# Changing a nanobody's interface with a bacterial phosphatase

The target is a phosphatase from Alphaproteobacteria. Its binding site is mostly helical, with alanine-rich surfaces set among charged side chains.

Target sequence: MTALIFDVDGTLAETEELHRRAFNEAFAAEGLGWHWDEYRYKDLLAVTGGKERMHHFIERETIALKEPAESLVPRLHAAKTALYARAVEAGALDLRDGILDLVTAAKAAGVRLAIATTTTRGNVEALLANTPLGAAASFEVMVCGDEVRAKKPAPDVYRRALELLALDASQALAVEDTANGLAAATAAGLRCVVVPSRYSRDEDFAGAELVLERLGAPQAVLRLLTA

Starting nanobody: QVQLVESGGGLVQAGGSLRLSCAASGSISRILLYGWYRQAPGKQRELVAVIYKTGYTRYADSVEGRSTISSDNAKNTVYLQLSSLKPEDTAVYYCNALALSRSSRGKVGDYWGQGTQVTVSS

Structure prediction before any mutation:
Amino acid sequence: MTALIFDVDGTLAETEELHRRAFNEAFAAEGLGWHWDEYRYKDLLAVTGGKERMHHFIERETIALKEPAESLVPRLHAAKTALYARAVEAGALDLRDGILDLVTAAKAAGVRLAIATTTTRGNVEALLANTPLGAAASFEVMVCGDEVRAKKPAPDVYRRALELLALDASQALAVEDTANGLAAATAAGLRCVVVPSRYSRDEDFAGAELVLERLGAPQAVLRLLTA
Amino acid sequence: QVQLVESGGGLVQAGGSLRLSCAASGSISRILLYGWYRQAPGKQRELVAVIYKTGYTRYADSVEGRSTISSDNAKNTVYLQLSSLKPEDTAVYYCNALALSRSSRGKVGDYWGQGTQVTVSS
């Protein structure tokens, strides 16, 4: 009995690109003239949290506001959140290359599927409902960030996933896109395959079982479960 | 409160065209996006097209290349031009907007029109 345990953001889908677009649409709707291109957004991703990221941007760029940030930022975040949710409903999330092939091959091989993520259960359910992944895969276990005490790089989501699967770490393999996710998986005793995403390519993946530029043939991953 | 009123529906022959309009009114602070959805008898409501304040658009696969969404932001009006219509396009078409209402004090509202019938005859 073996399992694949997937991260979500950046691993199943490039969700940060959709978040970046949603921020930019919120800025335009407010007439602010702000635009976060990919270079700027990569730098801003060092700040955790959408509201914190906007506060950091305002402070760093020394932006003169026509109203207090304490009024503007929550309104922008509400707009961004609604725009992101509508974009997911409209099918704007694309699965990463190779994900459908991997989950399909895993199912055919009797490999169990689980999710361990820092995002909310609602975001995971939206991804499954609005991409082909929901039809292609049946995730037996989903552990989401609002259901554990500490988020990645703490191992909590992975330890909980193993508990619910009733598996030892040696029987499962994590799939991740970031150094924080890799750290969480290895702290839980899991081997981890890393497929860096758009914003994580230059991170340090020391300790990964395998680092792939892209998911290719599913057997590159699945053979690790039989070794 | 924000109200959406659709117009332009009706009966059209296959291969024809129709232009739907939707006017938003009421206590509008900011429009975030407009959308057009449709619901055929016995089916779930589905997206047709969305347009963002920036002018960025997305279309459902079923209408891509046969539809154009546009907006006149000064008039708070969104349009859907449908062409090369097929009987399968027969549905009630609903206007949608995500907006900040002046009365909602920064909360985002999800507003829907009453719908307009489009019937495509063979």
């Amino acid at each position: 009995m073996t399992a694949l345990i997937f991260d979500v953001d950046g691993t199943l889908a490039e969700t940060e690109e959709l978040h970046r677009r949603a921020f930019n649409e919120a800025f335009a709707a407010e007439g602010l003239g702000w635009h976060w291109d990919e270079y700027r957004y990569k730098d801003l991703l060092a700040v955790t949290g959408g509201k914190e990221r906007m506060h950091h941007f305002i402070e760093r760029e020394t932006i003169a506001l026509k109203e207090p940030a304490e009024s503007l930022v929550p309104r922008l975040h509400a707009a961004k959140t609604a725009l992101y949710a509508r974009a997911v409903e409209a099918g704007a999330l694309d699965l990463r290359d190779g994900i459908l092939d991997l989950v399909t091959a895993a199912k055919a091989a009797g490999v169990r599927l689980a999710i361990a993520t820092t995002t909310t259960r609602g975001n995971v359910e939206a991804l499954l409902a609005n991409t082909p992944l929901g039809a292609a895969a049946s995730f037996e276990v989903m552990v989401c960030g609002d259901e554990v005490r500490a988020k990645k790089p703490a191992p909590d989501v992975y330890r909980r996933a193993l508990e619910l699967l009733a598996l030892d770490a040696s029987q499962a393999l994590a799939v991740e896109d970031t150094a924080n996710g890799l750290a969480a998986a290895t702290a839980a005793g899991l081997r981890c395959v890393v497929v860096p995403s758009r914003y994580s390519r230059d991170e340090d993946f020391a300790g990964a079982e395998l680092v792939l530029e892209r998911l290719g043939a599913p057997q590159a991953v699945l053979r690790l479960l039989t070794a | 409160q924000v109200q959406l009123v659709e117009s332009g529906g009706g009966l059209v022959q296959a291969g024809g065209s129709l232009r739907l309009s939707c006017a938003a009114s009421g206590s509008i602070s900011r429009i975030l996006l407009y959308g057009w959805y449709r619901q055929a008898p016995g089916k779930q409501r589905e997206l047709v097209a969305v347009i963002y304040k920036t002018g960025y658009t997305r279309y459902a696969d079923s209408v891509e290349g046969r539809s154009t969404i546009s907006s006149d932001n000064a008039k708070n009006t969104v349009y859907l031009q449908l062409s090369s219509l097929k009987p399968e396009d027969t549905a009630v078409y609903y206007c949608n907007a995500l907006a900040l209402s002046r009365s909602s004090r920064g909360k985002v509202g999800d507003y829907w029109g009453q719908g307009t019938q489009v019937t495509v005859s063979s």

All structures and outcomes here are computed, so experiments could tell a different story. Numbering runs sequentially along each chain, with no antibody scheme.

Initially, the binder's CDR1 loop rests against target Ala79, Leu83 and Arg86 and reaches Ala29 and Glu30. CDR2 extends from target Glu25 to Ala92, while CDR3 follows the helix from target Arg75 to Arg86. Each design is built from and compared with the parent sequence, meaning the best so far.

## p.Gly106Pro/p.Asp110Tyr

What do a proline and a tyrosine do in CDR3?

Prediction: The pair is predicted to destabilize the complex greatly. Binder Asp110 forms a salt bridge with target Arg86, which neutral tyrosine cannot replace. The nanobody adopts a different pose, with its Tyr110 against target Ala29, Glu30, Arg75 and Ala79, while Pro106 loses the glycine's faint contacts. New contacts need not mean a better interface.

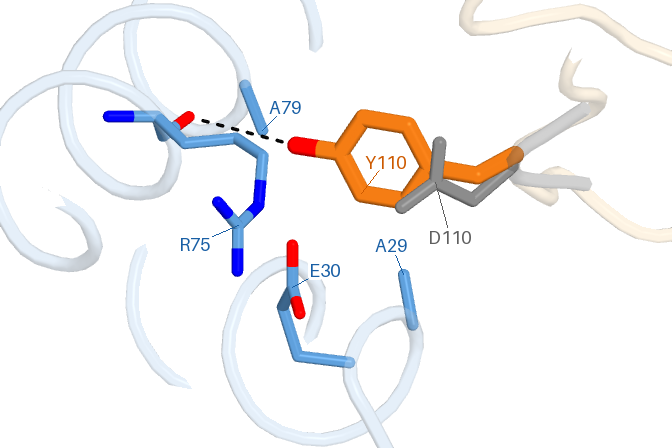
Here p.Asp110Tyr is shown with the old binder overlaid on the new pose, the old side chain gray, the new one orange, and target Ala29, Glu30, Arg75 and Ala79 blue. In every panel, a dashed line is a polar contact in that particular model; the description keeps to bonds found in a majority of the models.

## p.Thr54Asn/p.Leu98Trp

How does an amide in CDR2 combine with tryptophan in CDR3?

Prediction: Predicted binding is sharply reduced. In the parent sequence, Thr54 hydrogen-bonds to target Glu25, and Leu98 lies against target Ala82 and Arg86. Tryptophan may be too bulky there, but the variant has no reliable pose to check this against.

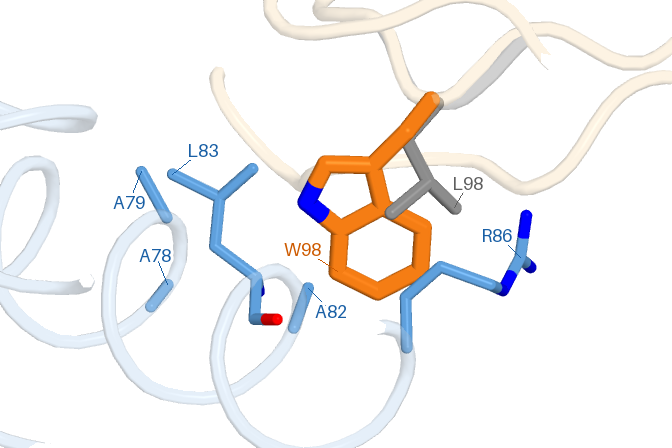
The p.Leu98Trp change is overlaid on the parent's pose beside target Ala82, Leu83 and Arg86.

## p.Arg58Ser/p.Leu98Gly

What if two interface residues become smaller?

Prediction: Strong destabilization is expected. Binder Arg58 normally hydrogen-bonds to the backbone of target Gly91 and touches Ala92. Serine probably lacks that reach, and glycine removes the leucine side chain that meets the helix. With the binder's placement uncertain, both explanations remain inferences.

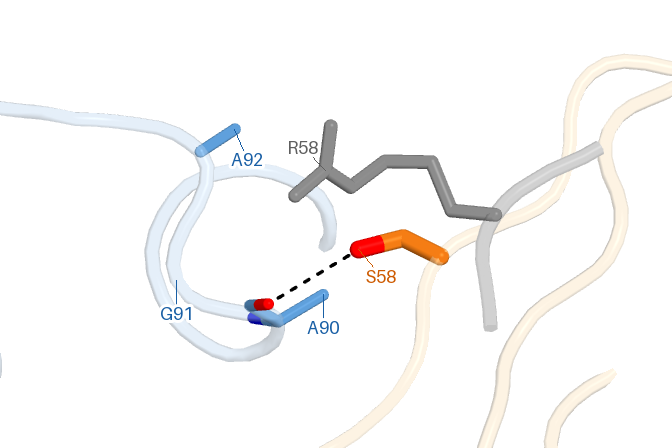
The p.Arg58Ser change appears with target Ala90, Gly91 and Ala92.

## p.Thr54Phe/p.Asp110Pro

How does the binder fare with two polar residues made nonpolar?

Prediction: Modelled binding is greatly reduced, and no dependable pose emerges. Phenylalanine lacks the hydroxyl that binder Thr54 offers target Glu25, and proline has no charge to pair with target Arg86. Either loss could contribute.

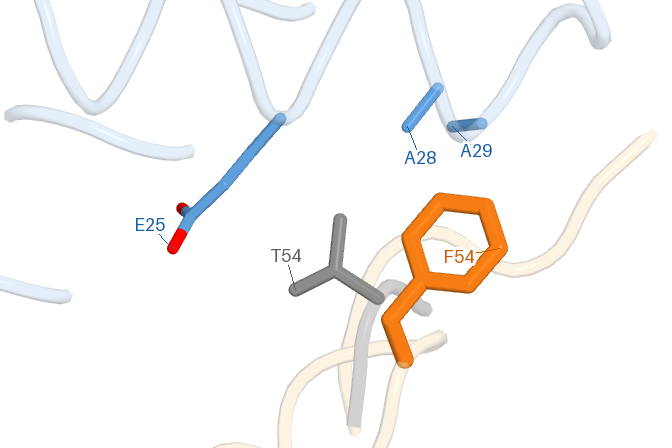
Target Glu25, Ala28 and Ala29 are drawn around p.Thr54Phe.

## p.Tyr56Ser/p.Leu100Ser

What happens with a serine in each of CDR2 and CDR3?

Prediction: Predicted binding is reduced. Binder Tyr56 only grazes target Arg21 and Glu25, and serine keeps just the faint Glu25 contact. Binder Ser100 loses the leucine's packing against target Arg75. Nearby, binder Leu98 trades target Arg86 for Leu83, and binder Val108 leaves target Ala78, suggesting that CDR3 sits less snugly.

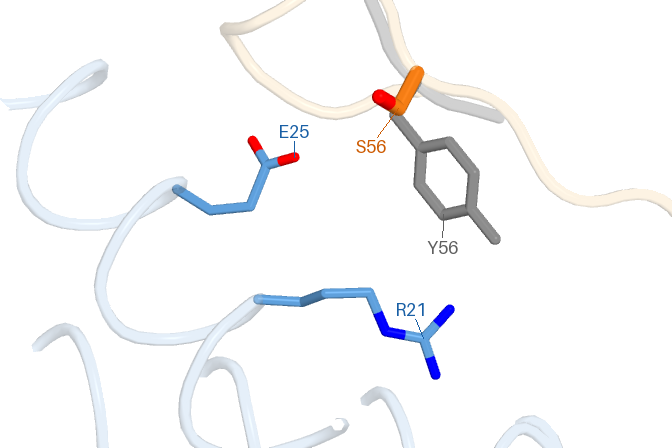
This view shows p.Tyr56Ser with target Arg21 and Glu25.

## p.Leu33Thr/p.Val108Ile

What comes of exchanging branched side chains in CDR1 and CDR3?

Prediction: These changes are predicted to destabilize the complex severely. In the parent sequence, Leu33 covers target Leu83 and Arg86, while Val108 fits against target Ala78, Ala79 and Ala82. Threonine may supply too little nonpolar surface at 33, or isoleucine may crowd the alanines, but the pose is too uncertain to tell.

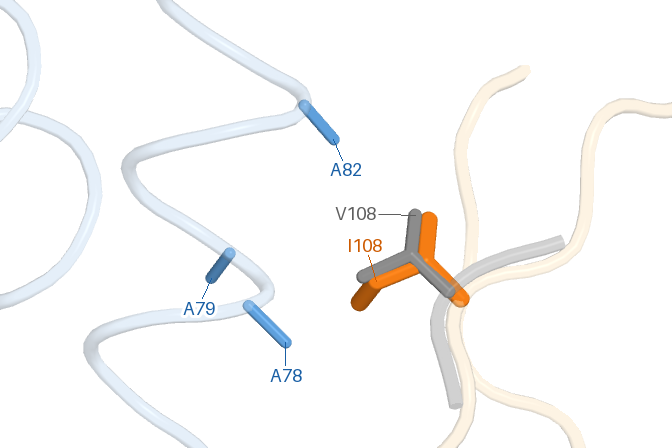
The p.Val108Ile change is shown beside target Ala78, Ala79 and Ala82.

## p.Thr54His/p.Arg58His

How do two histidines behave in CDR2?

Prediction: Computed binding is much reduced. Binder His54 touches target Ala28 but gives up the hydrogen bond to Glu25. Binder His58 contacts target Ala90 and bonds to its backbone, replacing the contacts with Gly91 and Ala92. Binder Lys53 also leaves target Ala29. Losing the bond to the glutamate is one plausible cost.

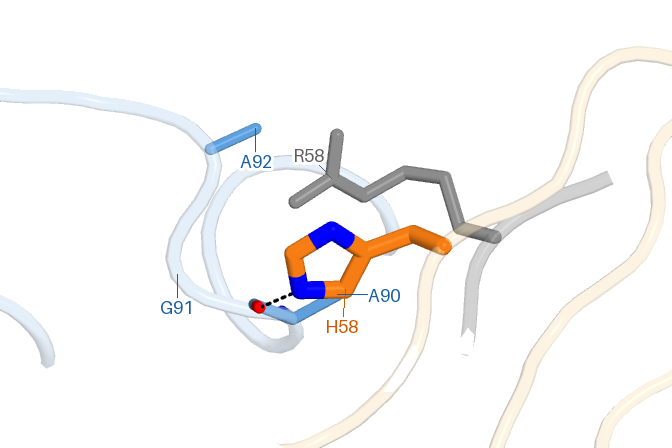
Target Ala90, Gly91 and Ala92 accompany p.Arg58His.

## p.Tyr56Arg/p.Asn96Tyr

What follows from arginine at 56 and tyrosine at 96?

Prediction: The modelled complex is strongly destabilized. Arginine might seem a natural partner for target Glu25, but there is no trustworthy pose to support that pairing. Binder Asn96 originally hydrogen-bonds to target Arg86, an arrangement that a large ring could disrupt.

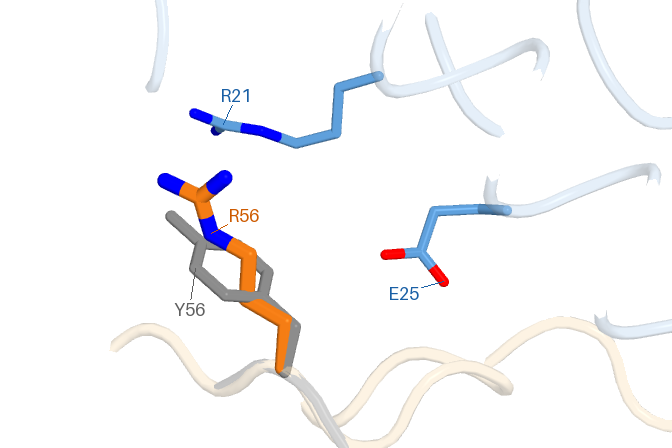
The p.Tyr56Arg change is superimposed on the parent's pose near target Arg21 and Glu25.

## p.Arg30Val/p.Leu33Asp

What if CDR1 becomes more negative?

Prediction: Predicted binding is reduced by a wide margin. Valine cannot reproduce binder Arg30's salt bridge to target Glu30 or its hydrogen bond to the Ala29 backbone. Aspartate at 33 could attract target Arg86, but would also put a charge beside nonpolar Leu83. The binder's position remains unresolved.

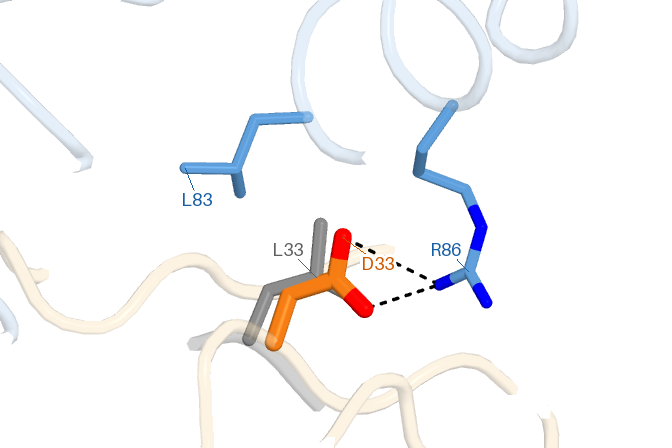
This close-up shows p.Leu33Asp with target Leu83 and Arg86.

## p.Tyr56Phe/p.Asp110Gly

What is the effect of removing a hydroxyl and a carboxylate?

Prediction: The combination is expected to destabilize the complex greatly. Binder Phe56 only brushes target Glu25, and binder Gly110 loses the salt bridge to target Arg86. Binder Arg30 loses its polar bonds too, and Leu32 leaves target Leu83. New framework contacts, from Tyr37 to target Arg86 and Leu47 to target Glu89, apparently do not compensate.

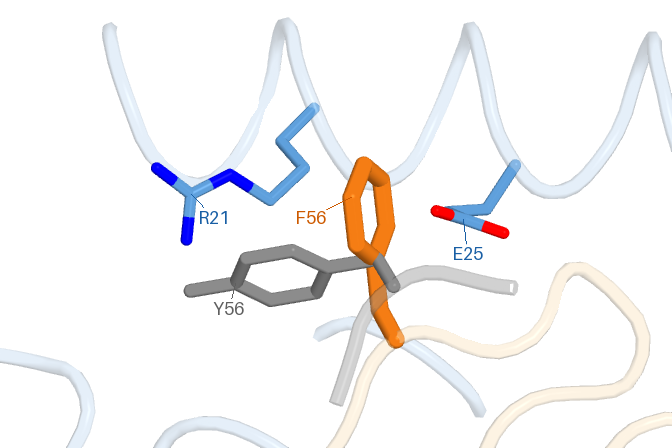
The p.Tyr56Phe change is drawn with target Arg21 and Glu25.

## p.Tyr52Asn/p.Leu98Phe

What if CDR2 gives up an aromatic ring and CDR3 gains one?

Prediction: Expected binding is far lower, and the nanobody cannot be placed reliably. Binder Tyr52 spans target Glu25 and Leu83, which asparagine is probably too short to do. Phenylalanine may also fit poorly where binder Leu98 meets target Ala82 and Arg86.

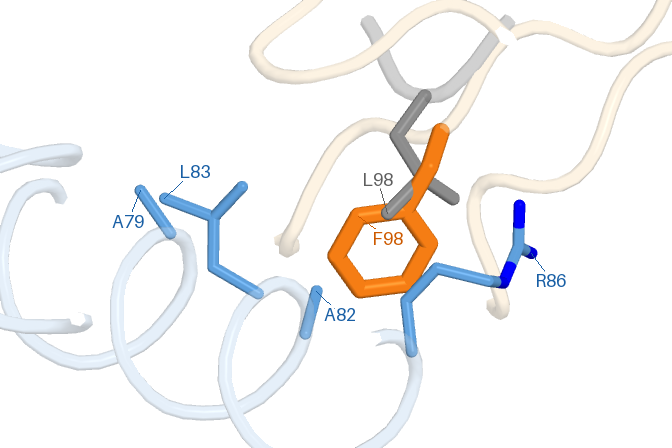
The p.Leu98Phe change is laid over the parent's pose with target Ala79, Ala82, Leu83 and Arg86.

## p.Leu33Val/p.Asp110Pro

How does valine in CDR1 pair with proline in CDR3?

Prediction: A large destabilization is predicted. Binder Val33 still touches target Arg86 but no longer reaches Leu83, and binder Pro110 makes no lasting contact. The pose shifts, and binder Lys53 leaves target Ala29. As in every design replacing Asp110, the missing salt bridge is a suspect, though a second change clouds the cause.

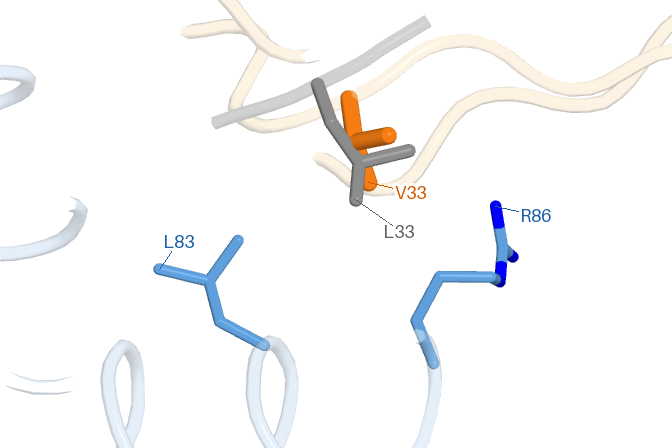
Target Leu83 and Arg86 are shown next to p.Leu33Val.

## p.Arg105Ala/p.Val108Thr

What do alanine and threonine do in CDR3?

Prediction: Predicted binding is improved, and this design becomes the parent sequence. Binder position 105 has no persistent target contact before or after. Thr108, similar in shape to valine, keeps target Ala78 and Ala82 but loses Ala79.

Elsewhere, binder Tyr37 gains a hydrogen bond to target Arg86, binder Val50 settles against that arginine, and binder Leu47 reaches target Glu89. These gains may outweigh the loss of binder Arg30's salt bridge and hydrogen bond. The contacts do not reveal which change is responsible.

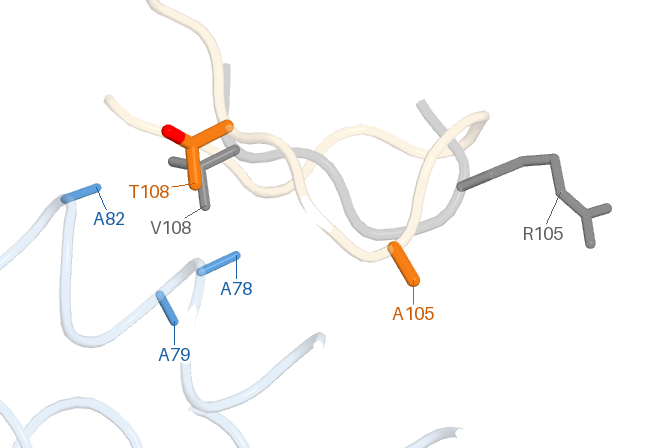
The p.Arg105Ala/p.Val108Thr changes appear with target Ala78, Ala79 and Ala82.

## p.Tyr56Thr/p.Arg58Tyr

With Ala105 and Thr108 in place, what do threonine and tyrosine do in CDR2?

Prediction: The pair is predicted to stabilize the complex and is carried forward. Where binder Tyr56 only skimmed the surface, Thr56 packs against target Glu25 and hydrogen-bonds to it. Binder Tyr58 gives up the bond to target Gly91 but lies across Ala87, Ala90 and Ala92, whose small side chains plausibly suit a flat ring.

Binder Thr54 moves its packing to target Ala28 while still bonding to Glu25, and binder Leu33 leaves target Leu83. Either change, or both, could explain the gain.

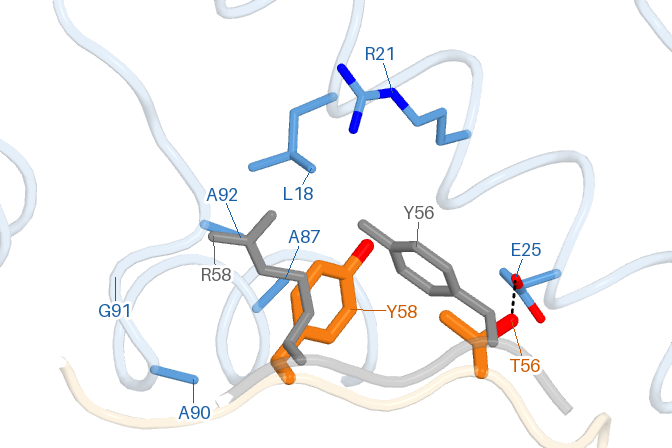
The p.Tyr56Thr/p.Arg58Tyr changes are shown with target residues including Glu25, Ala87, Ala90 and Ala92.

## What this target wants from a binder

The best design overall carries p.Tyr56Thr/p.Arg58Tyr/p.Arg105Ala/p.Val108Thr. Its predicted binding is improved over the start, and its interface is modelled with confidence.

Final sequence: QVQLVESGGGLVQAGGSLRLSCAASGSISRILLYGWYRQAPGKQRELVAVIYKTGTTYYADSVEGRSTISSDNAKNTVYLQLSSLKPEDTAVYYCNALALSRSSAGKTGDYWGQGTQVTVSS

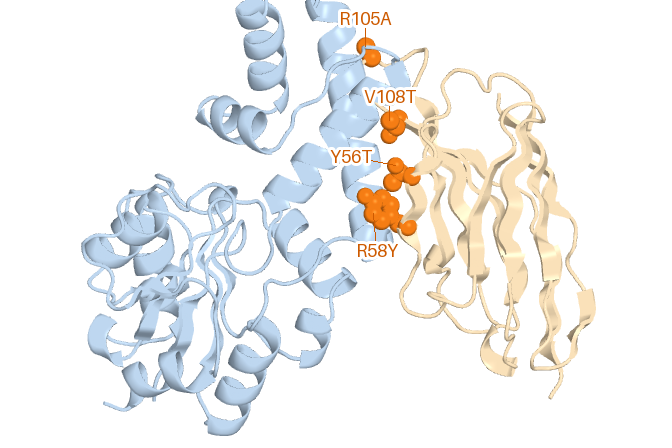
The whole final complex shows the target in pale blue and the binder in pale orange, with changed side chains as orange spheres.

Because all changes come in pairs, preferences at single positions are inferred. The predictions favor surrounding target Arg86 with an acid at binder position 110, a hydrogen-bonding asparagine at 96, and nonpolar side chains at 33 and 50. For target Glu25, they favor small hydrogen-bond donors, namely threonines at binder positions 54 and 56.

The favored packing comes from binder tyrosines at 52 and 58, leucines at 32, 98 and 100, and a compact residue such as threonine at 108. Binder Arg30's salt bridge appears dispensable.

The predictions argue against removing the binder's acid at 110, shortening Leu33, Tyr52 or Leu100, putting a ring at 54, or exchanging Leu98 for glycine or an aromatic residue.